Researcher: The target is an IrrE N-terminal-like domain-containing protein from Eubacteriales.

Target sequence: MSNIKSIVHELLKKYNTNSPYQLCELLDIEVFKCELGTIKGYYHHAYRIKQIYLNSNLSRREEKLVLAHELGHAIMHPNSNTPFFKANTFTSIDKLEKQANTFAMHCLISDNDLYECSNYTVSQLSILFGYDEELISLRLS

Starting binder sequence: SIVEEVWEKVKVLAAGKSDKEAKTIAIQELAKAIMKNPYLSDLEKVGSLESFGLTLFEKVAAR

Predicted structure:
Amino acid sequence: MSNIKSIVHELLKKYNTNSPYQLCELLDIEVFKCELGTIKGYYHHAYRIKQIYLNSNLSRREEKLVLAHELGHAIMHPNSNTPFFKANTFTSIDKLEKQANTFAMHCLISDNDLYECSNYTVSQLSILFGYDEELISLRLS
Amino acid sequence: SIVEEVWEKVKVLAAGKSDKEAKTIAIQELAKAIMKNPYLSDLEKVGSLESFGLTLFEKVAAR
Repeated sequence: MSNIKSIVHELLKKYNTNSPYQLCELLDIEVFKCELGTIKGYYHHAYRIKQIYLNSNLSRREEKLVLAHELGHAIMHPNSNTPFFKANTFTSIDKLEKQANTFAMHCLISDNDLYECSNYTVSQLSILFGYDEELISLRLS
Repeated sequence: SIVEEVWEKVKVLAAGKSDKEAKTIAIQELAKAIMKNPYLSDLEKVGSLESFGLTLFEKVAAR
């Protein structure tokens, strides 16, 4: 848990950006947008090539979230191929998916963002940032 | 084969484009073809995209 926060902090500092798109570019991770049916995205590593696939039907905010989640796999689980959620949910029921969600939340919501919202409830933060309360709770824990 | 059908489209659509652009076109056309099959599970569709995608990338590099 705190290890994931530290990983994200060092990554964002090293590359001087919190954009998952820019991070993928700087890390030489190929990103493709295509039709994926009900799958939101997935990370794939073959022959020293890291690739992230994003469903072309995602909203702009959901695409950013899915990309940050798959980037988490690229950083923390580089040798795993993990299709993102068959049920159109960002909620993870296994350890690796929870870690990728935690990575995404630290990448997308900074400590400064939270400081400016110190009196907000989880429900209010969910509305403000546009992420499910379960994901917000991962960021706060 | 699905790969050869997709490749014939990619050769036309990606004419004169960079390798990066050609790879994107290849994946987009492959995904369209794979997603048309109602008998494949989501996992089978992802697996097909991964394996056939690599073959198309090799064809892009060799063009």

Modeller: All structures and binding effects here are computed predictions, not experimental measurements.

Researcher: In the first trial, is Q28Y+L49K in the binder tolerated without loss of predicted affinity?

Modeller: No, predicted affinity falls sharply. Originally, binder Gln28 hydrogen-bonds to the target's Lys33 backbone and touches its Cys34, while binder Leu49 rests against target Tyr42 and Tyr53. The variant has no reliable docked arrangement. A bulky ring at 28 or a charge against those tyrosines could be responsible. The starting design remains the current lead.

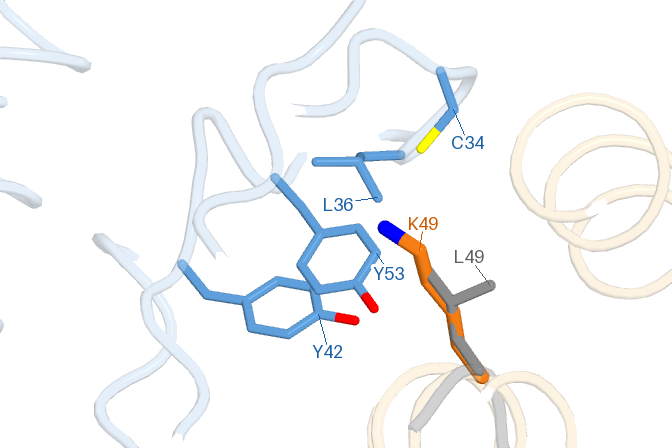
L49K, laid onto the earlier design's pose, with the old side chain gray, the new one orange, and target Cys34, Leu36, Tyr42 and Tyr53 blue. Here and below, any dashes link polar atoms that lie close in one sampled model; the text counts only contacts that most of the models share.

Researcher: How does L54K stack up against the current lead on binding?

Modeller: Roughly level in the prediction, so the lead stays. Both leucine and lysine lie against target Tyr47, and lysine's long carbon chain can probably stand in for leucine there.

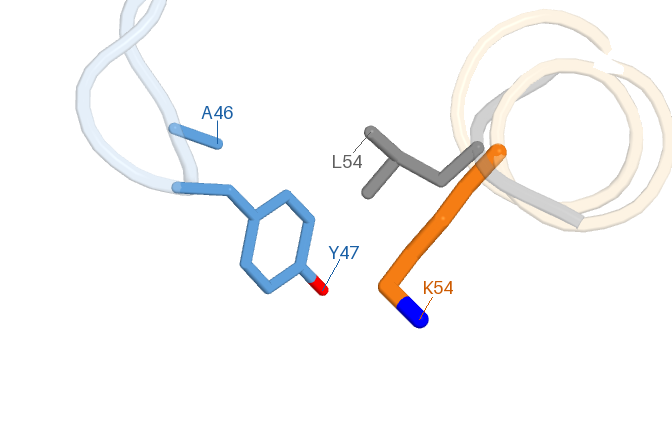
L54K beside target Ala46 and Tyr47.

Researcher: I'm deciding whether to order T24Q. Is it expected to bind better or worse?

Modeller: Better; predicted binding improves, and it becomes the current lead. Thr24, in the binder's second helix, only grazes target Phe32. Glutamine settles against that ring and hydrogen-bonds to the target's Lys33 backbone. Its extra length apparently brings an amide within reach of this strand, although binder Leu54 loses touch with target Tyr47.

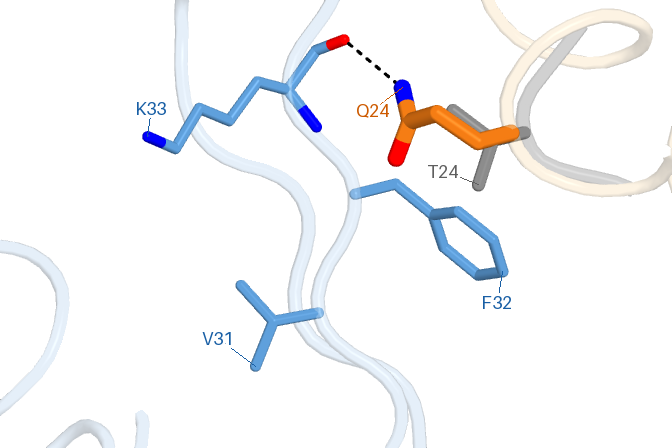
T24Q beside target Val31, Phe32 and Lys33.

Researcher: I'm curious whether I27L+E50D leaves the target bound more firmly in the model.

Modeller: No, less firmly by prediction, and neither replacement is kept. In the lead, binder Ile27 fits against target Phe32, Cys34 and Tyr53, and binder Glu50 against target Tyr42 and His44. The variant cannot be placed with confidence, so altered branching at 27 and shorter reach at 50 are only possible causes.

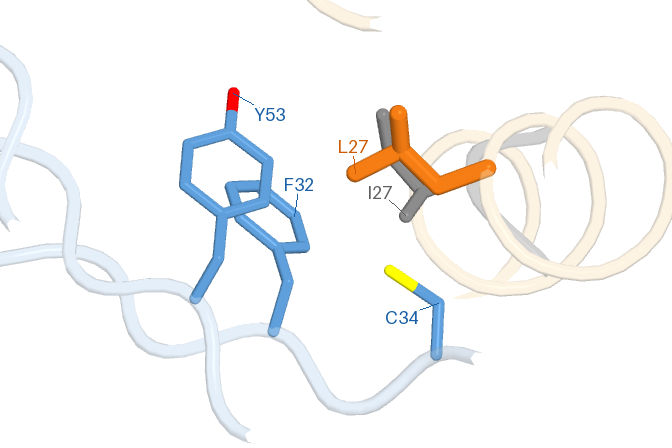
I27L with target Phe32, Cys34 and Tyr53.

Researcher: Is the interaction likely to be reinforced by Q24K+D42A?

Modeller: No, it is predicted to be badly undermined, so the lead stands. Binder Gln24 bonds to the target's Lys33 backbone, while binder Asp42 bonds to the backbone and side chain of target Thr38 and touches target Ile39. No dependable pose emerges for the variant. Removing both the amide and the carboxylate plausibly loosens these polar anchors.

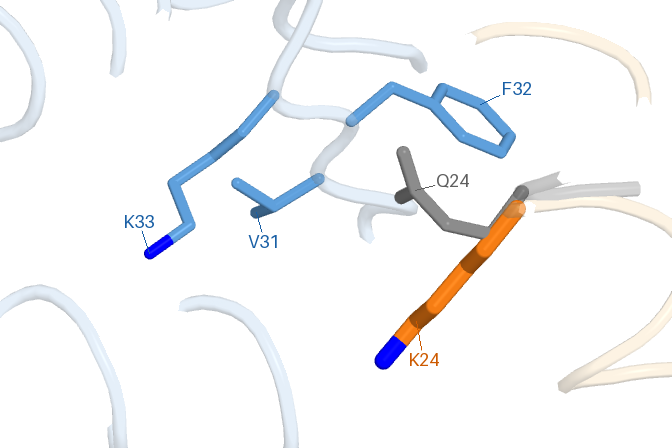
Q24K near target Val31, Phe32 and Lys33.

Researcher: Is Q24A+D42E tolerated without loss of modelled affinity?

Modeller: No, modelled affinity drops, and the pair is set aside. Binder Glu42 preserves aspartate's contacts with target Thr38 and Ile39. Binder Ala24, however, hardly reaches target Phe32 and loses the bond to target Lys33. That points to position 24, though this trial doesn't isolate it.

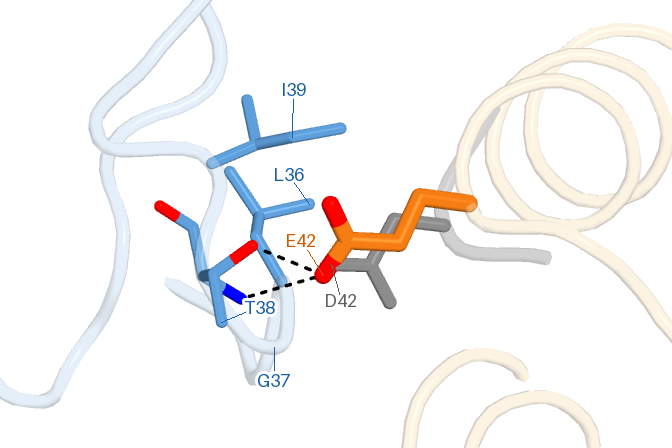
D42E alongside target Leu36, Gly37, Thr38 and Ile39.

Researcher: How does L43W+E50A compare with the current lead?

Modeller: Ahead of it on predicted binding, and both replacements carry forward. Leu43, in the binder's third helix, merely brushes target Ile39, whereas tryptophan spreads across the target's Ile39, Tyr42, Thr82, Pro83 and Lys86. Binder Ala50 keeps the contact with target His44 but gives up target Tyr42. Binder Val46 also gains a backbone hydrogen bond to that tyrosine, and binder Leu54 returns to target Tyr47. The broad indole ring probably buries more surface, but the gain belongs to the pair.

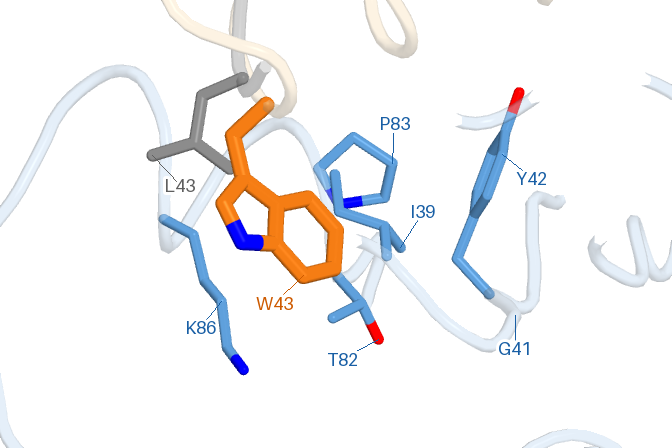
L43W among target Ile39, Tyr42, Thr82, Pro83 and Lys86.

Researcher: If I order W43E+V46I, should I expect better or worse binding?

Modeller: Worse; computed binding drops, and the lead is unchanged. Binder Glu43 trades all of tryptophan's contacts for target Phe84. Binder Ile46 also meets Phe84 and still touches target Tyr42, but loses valine's backbone hydrogen bond and its contacts with target Ile39 and Pro83. Binder Asp42 loses its bond to the target's Thr38 backbone too. The pair seems to unseat this end of the helix from a largely nonpolar patch.

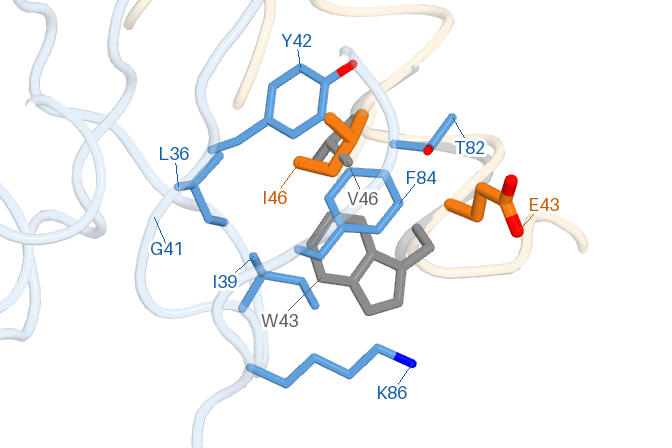
W43E+V46I with target Ile39, Tyr42, Thr82, Phe84 and Lys86.

Researcher: I'd appreciate your insight on I27W+F57V. Is the target predicted to be held more firmly?

Modeller: No, far less firmly in the prediction, so neither is adopted. Binder Ile27 and Phe57 both lean on target Phe32 in the lead, with Ile27 also meeting target Cys34 and Tyr53. The variant's placement is uncertain. Tryptophan may overfill that site, and valine may fall short of the ring.

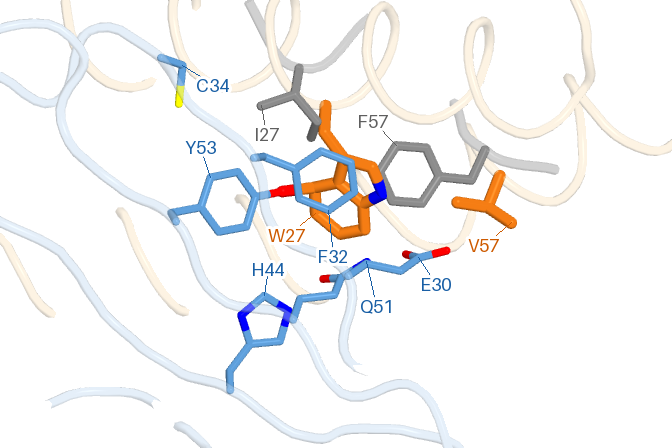
I27W+F57V with target Glu30, Phe32, Cys34, His44, Gln51 and Tyr53.

Researcher: Is Q28N likely to reinforce the interaction?

Modeller: No, it is expected to weaken it, and binder Gln28 stays. Glutamine hydrogen-bonds to the target's Lys33 backbone, while asparagine only skims target Lys33 and Cys34. The amide is the same, but a chain one carbon shorter apparently cannot deliver it.

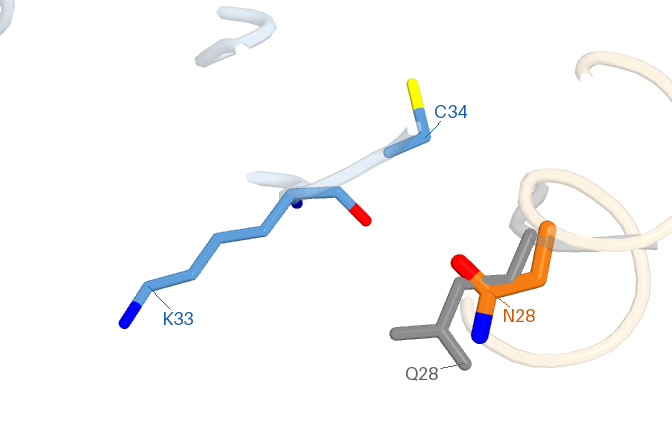
Q28N next to target Lys33 and Cys34.

Researcher: Can the binder take A31W without losing predicted affinity?

Modeller: No, the predicted loss is large, so alanine remains. Binder Ala31 sits against target Cys34 and Glu35. Tryptophan contacts target Glu35 and Leu36 and bonds to the Glu35 backbone, but binder Met35 loses both those partners, and binder Gln28 loses its bond to target Lys33. The ring seems to gain its contacts by displacing its neighbours.

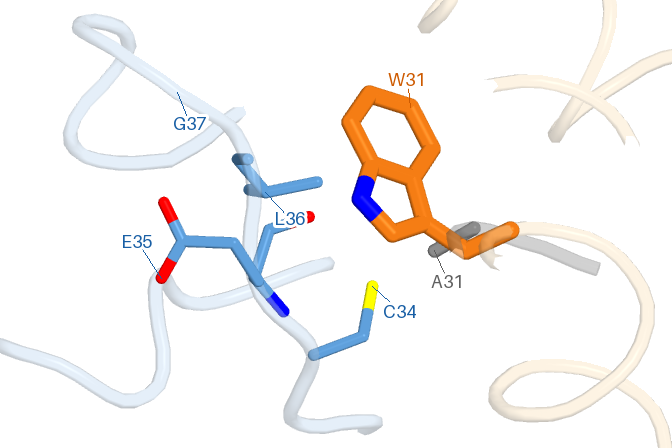
A31W beside target Cys34, Glu35, Leu36 and Gly37.

Researcher: Where does F57H stand against the current lead?

Modeller: About level on modelled binding, and it isn't carried forward. Binder Phe57 touches target Phe32, while histidine meets target Ile49 instead. Target Tyr42 also loses its contact with binder Trp43 and its hydrogen bond with binder Val46. The contacts don't explain why this costs so little.

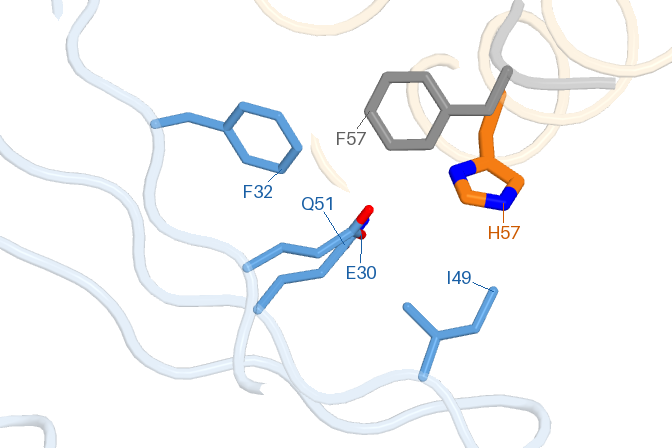
F57H with target Glu30, Phe32, Ile49 and Gln51.

Researcher: I'm weighing an order for F57L. Is its predicted binding better or worse?

Modeller: Better; computed binding improves, making this the current lead. Leucine rests on target Phe32, as phenylalanine does. Elsewhere, binder Asp42 gains packing with target Gly37 and Thr38, and binder Ala50 with target Tyr42, while binder Ala31 leaves target Glu35 and binder Trp43 leaves target Tyr42. A smaller nonpolar side chain may let the helix settle differently, but the contacts give no clear cause.

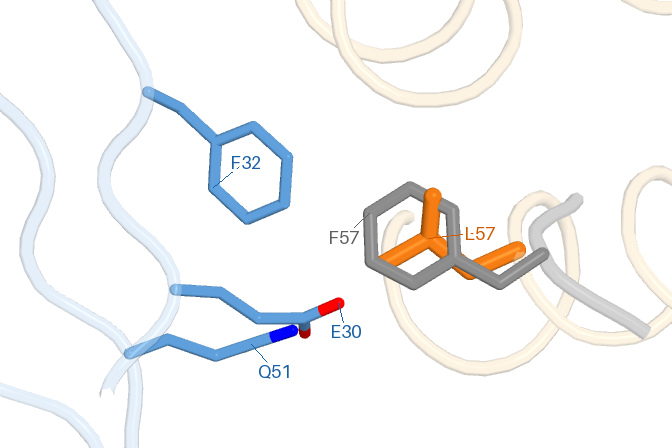
F57L with target Glu30, Phe32 and Gln51.

Researcher: I wonder whether A31G gives a firmer modelled hold on the target.

Modeller: No, the modelled hold is looser, and the lead stays. Binder Ala31 touches target Cys34, whereas glycine just grazes target Glu35, and binder Gln28 again loses its bond to target Lys33. Alanine's methyl probably fills a small space while steadying the helix.

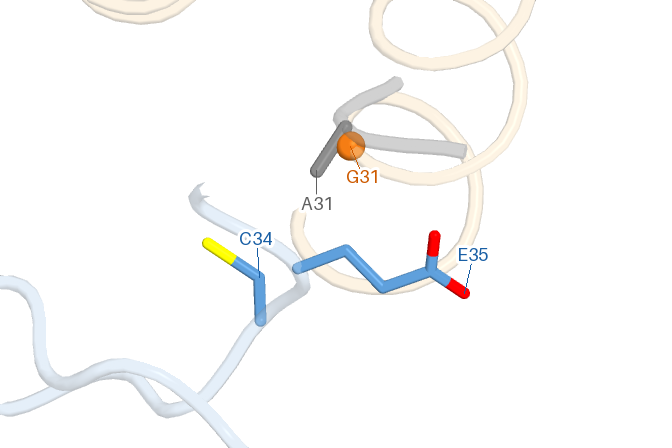
A31G near target Cys34 and Glu35.

Researcher: Is the interaction likely to be reinforced by L49I+S51E?

Modeller: Yes, it is predicted to be reinforced, and both replacements enter the current lead. Binder Ile49 keeps leucine's contact with target Tyr53. Binder Glu51 lightly touches target His44, where serine has no consistent partner. Binder Val46 also gains target Leu36, and binder Leu54 gains target Ile49. This suggests a closer fit along the third helix, though neither replacement can be credited alone.

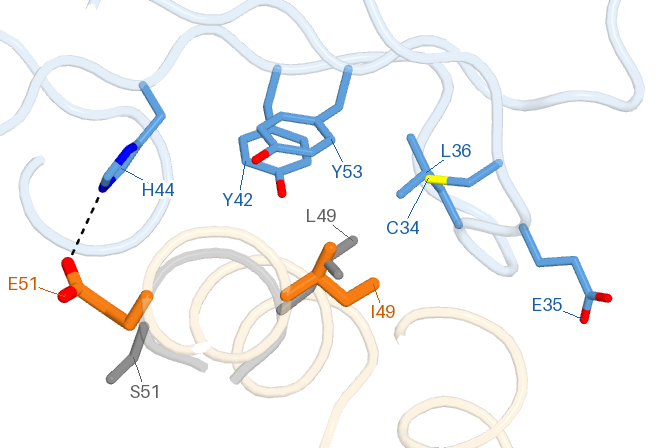
L49I+S51E with target Cys34, Leu36, Tyr42, His44 and Tyr53.

Researcher: Is I27W+G47W tolerated without loss of computed affinity?

Modeller: No, computed affinity falls steeply, and neither is kept. Binder Ile27 nestles among target Phe32, Cys34 and Tyr53, while binder Gly47 has no stable target contact. The variant yields no trustworthy pose. Both trials containing I27W fare very poorly, which suggests crowding at 27, but each includes another replacement.

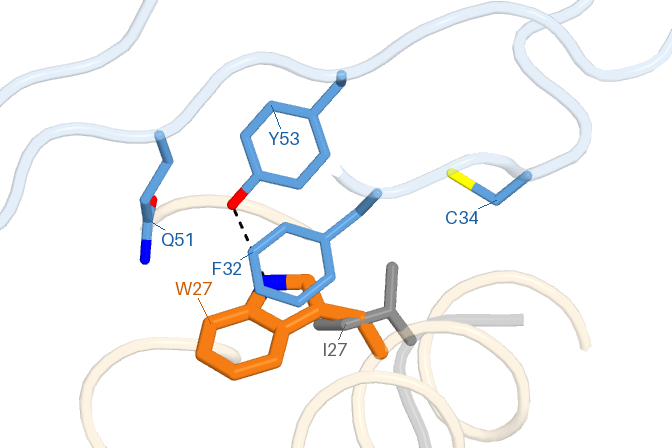
I27W among target Phe32, Cys34, Gln51 and Tyr53.

Researcher: Which design comes out best overall?

Modeller: The one carrying T24Q+L43W+L49I+E50A+S51E+F57L. Its predicted binding is far better than the starting design's, and its interface is modelled with confidence.

Final binder sequence: SIVEEVWEKVKVLAAGKSDKEAKQIAIQELAKAIMKNPYLSDWEKVGSIAEFGLTLLEKVAAR

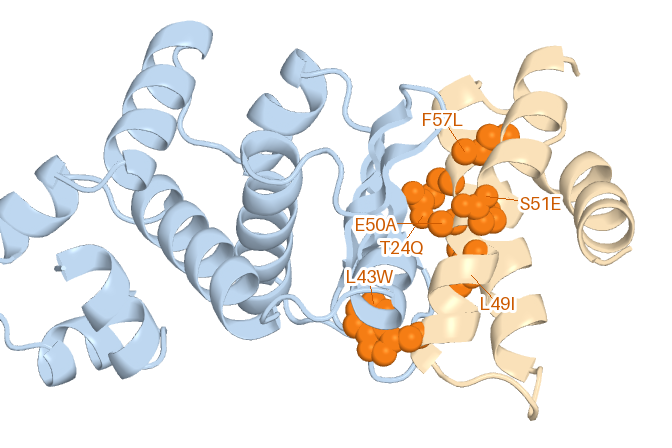
The whole final complex, with the target pale blue, the binder pale orange, and side chains that differ from the start as orange spheres.

Researcher: What does this target want from a binder?

Modeller: Along the binder's second helix, the predictions favor glutamines at 24 and 28, long enough to hydrogen-bond to the target's Lys33 backbone. They favor isoleucine at 27 against target Phe32, Cys34 and Tyr53, and alanine at 31. Binder Lys23 forms a salt bridge with target Glu30, and binder Met35 covers target Glu35 and Leu36, though neither position is varied.

On the third helix, they favor a carboxylate at 42 for target Thr38, with tryptophan at 43 and valine at 46 over target Ile39 and Tyr42. Binder Ile49 and Ala50 supply compact nonpolar surface against target Tyr53, although the evidence for all these comes from paired replacements. Leucine is preferred at 57, beside target Phe32, while 54 accepts leucine or lysine.

The predictions argue against shortening 28 or putting tryptophan or glycine at 31. Less directly, they discourage a short side chain at 24, bulk at 27 and charge at 43 or 49. A large ring appears to suit this target only where it adds surface without pushing neighbouring side chains off their contacts.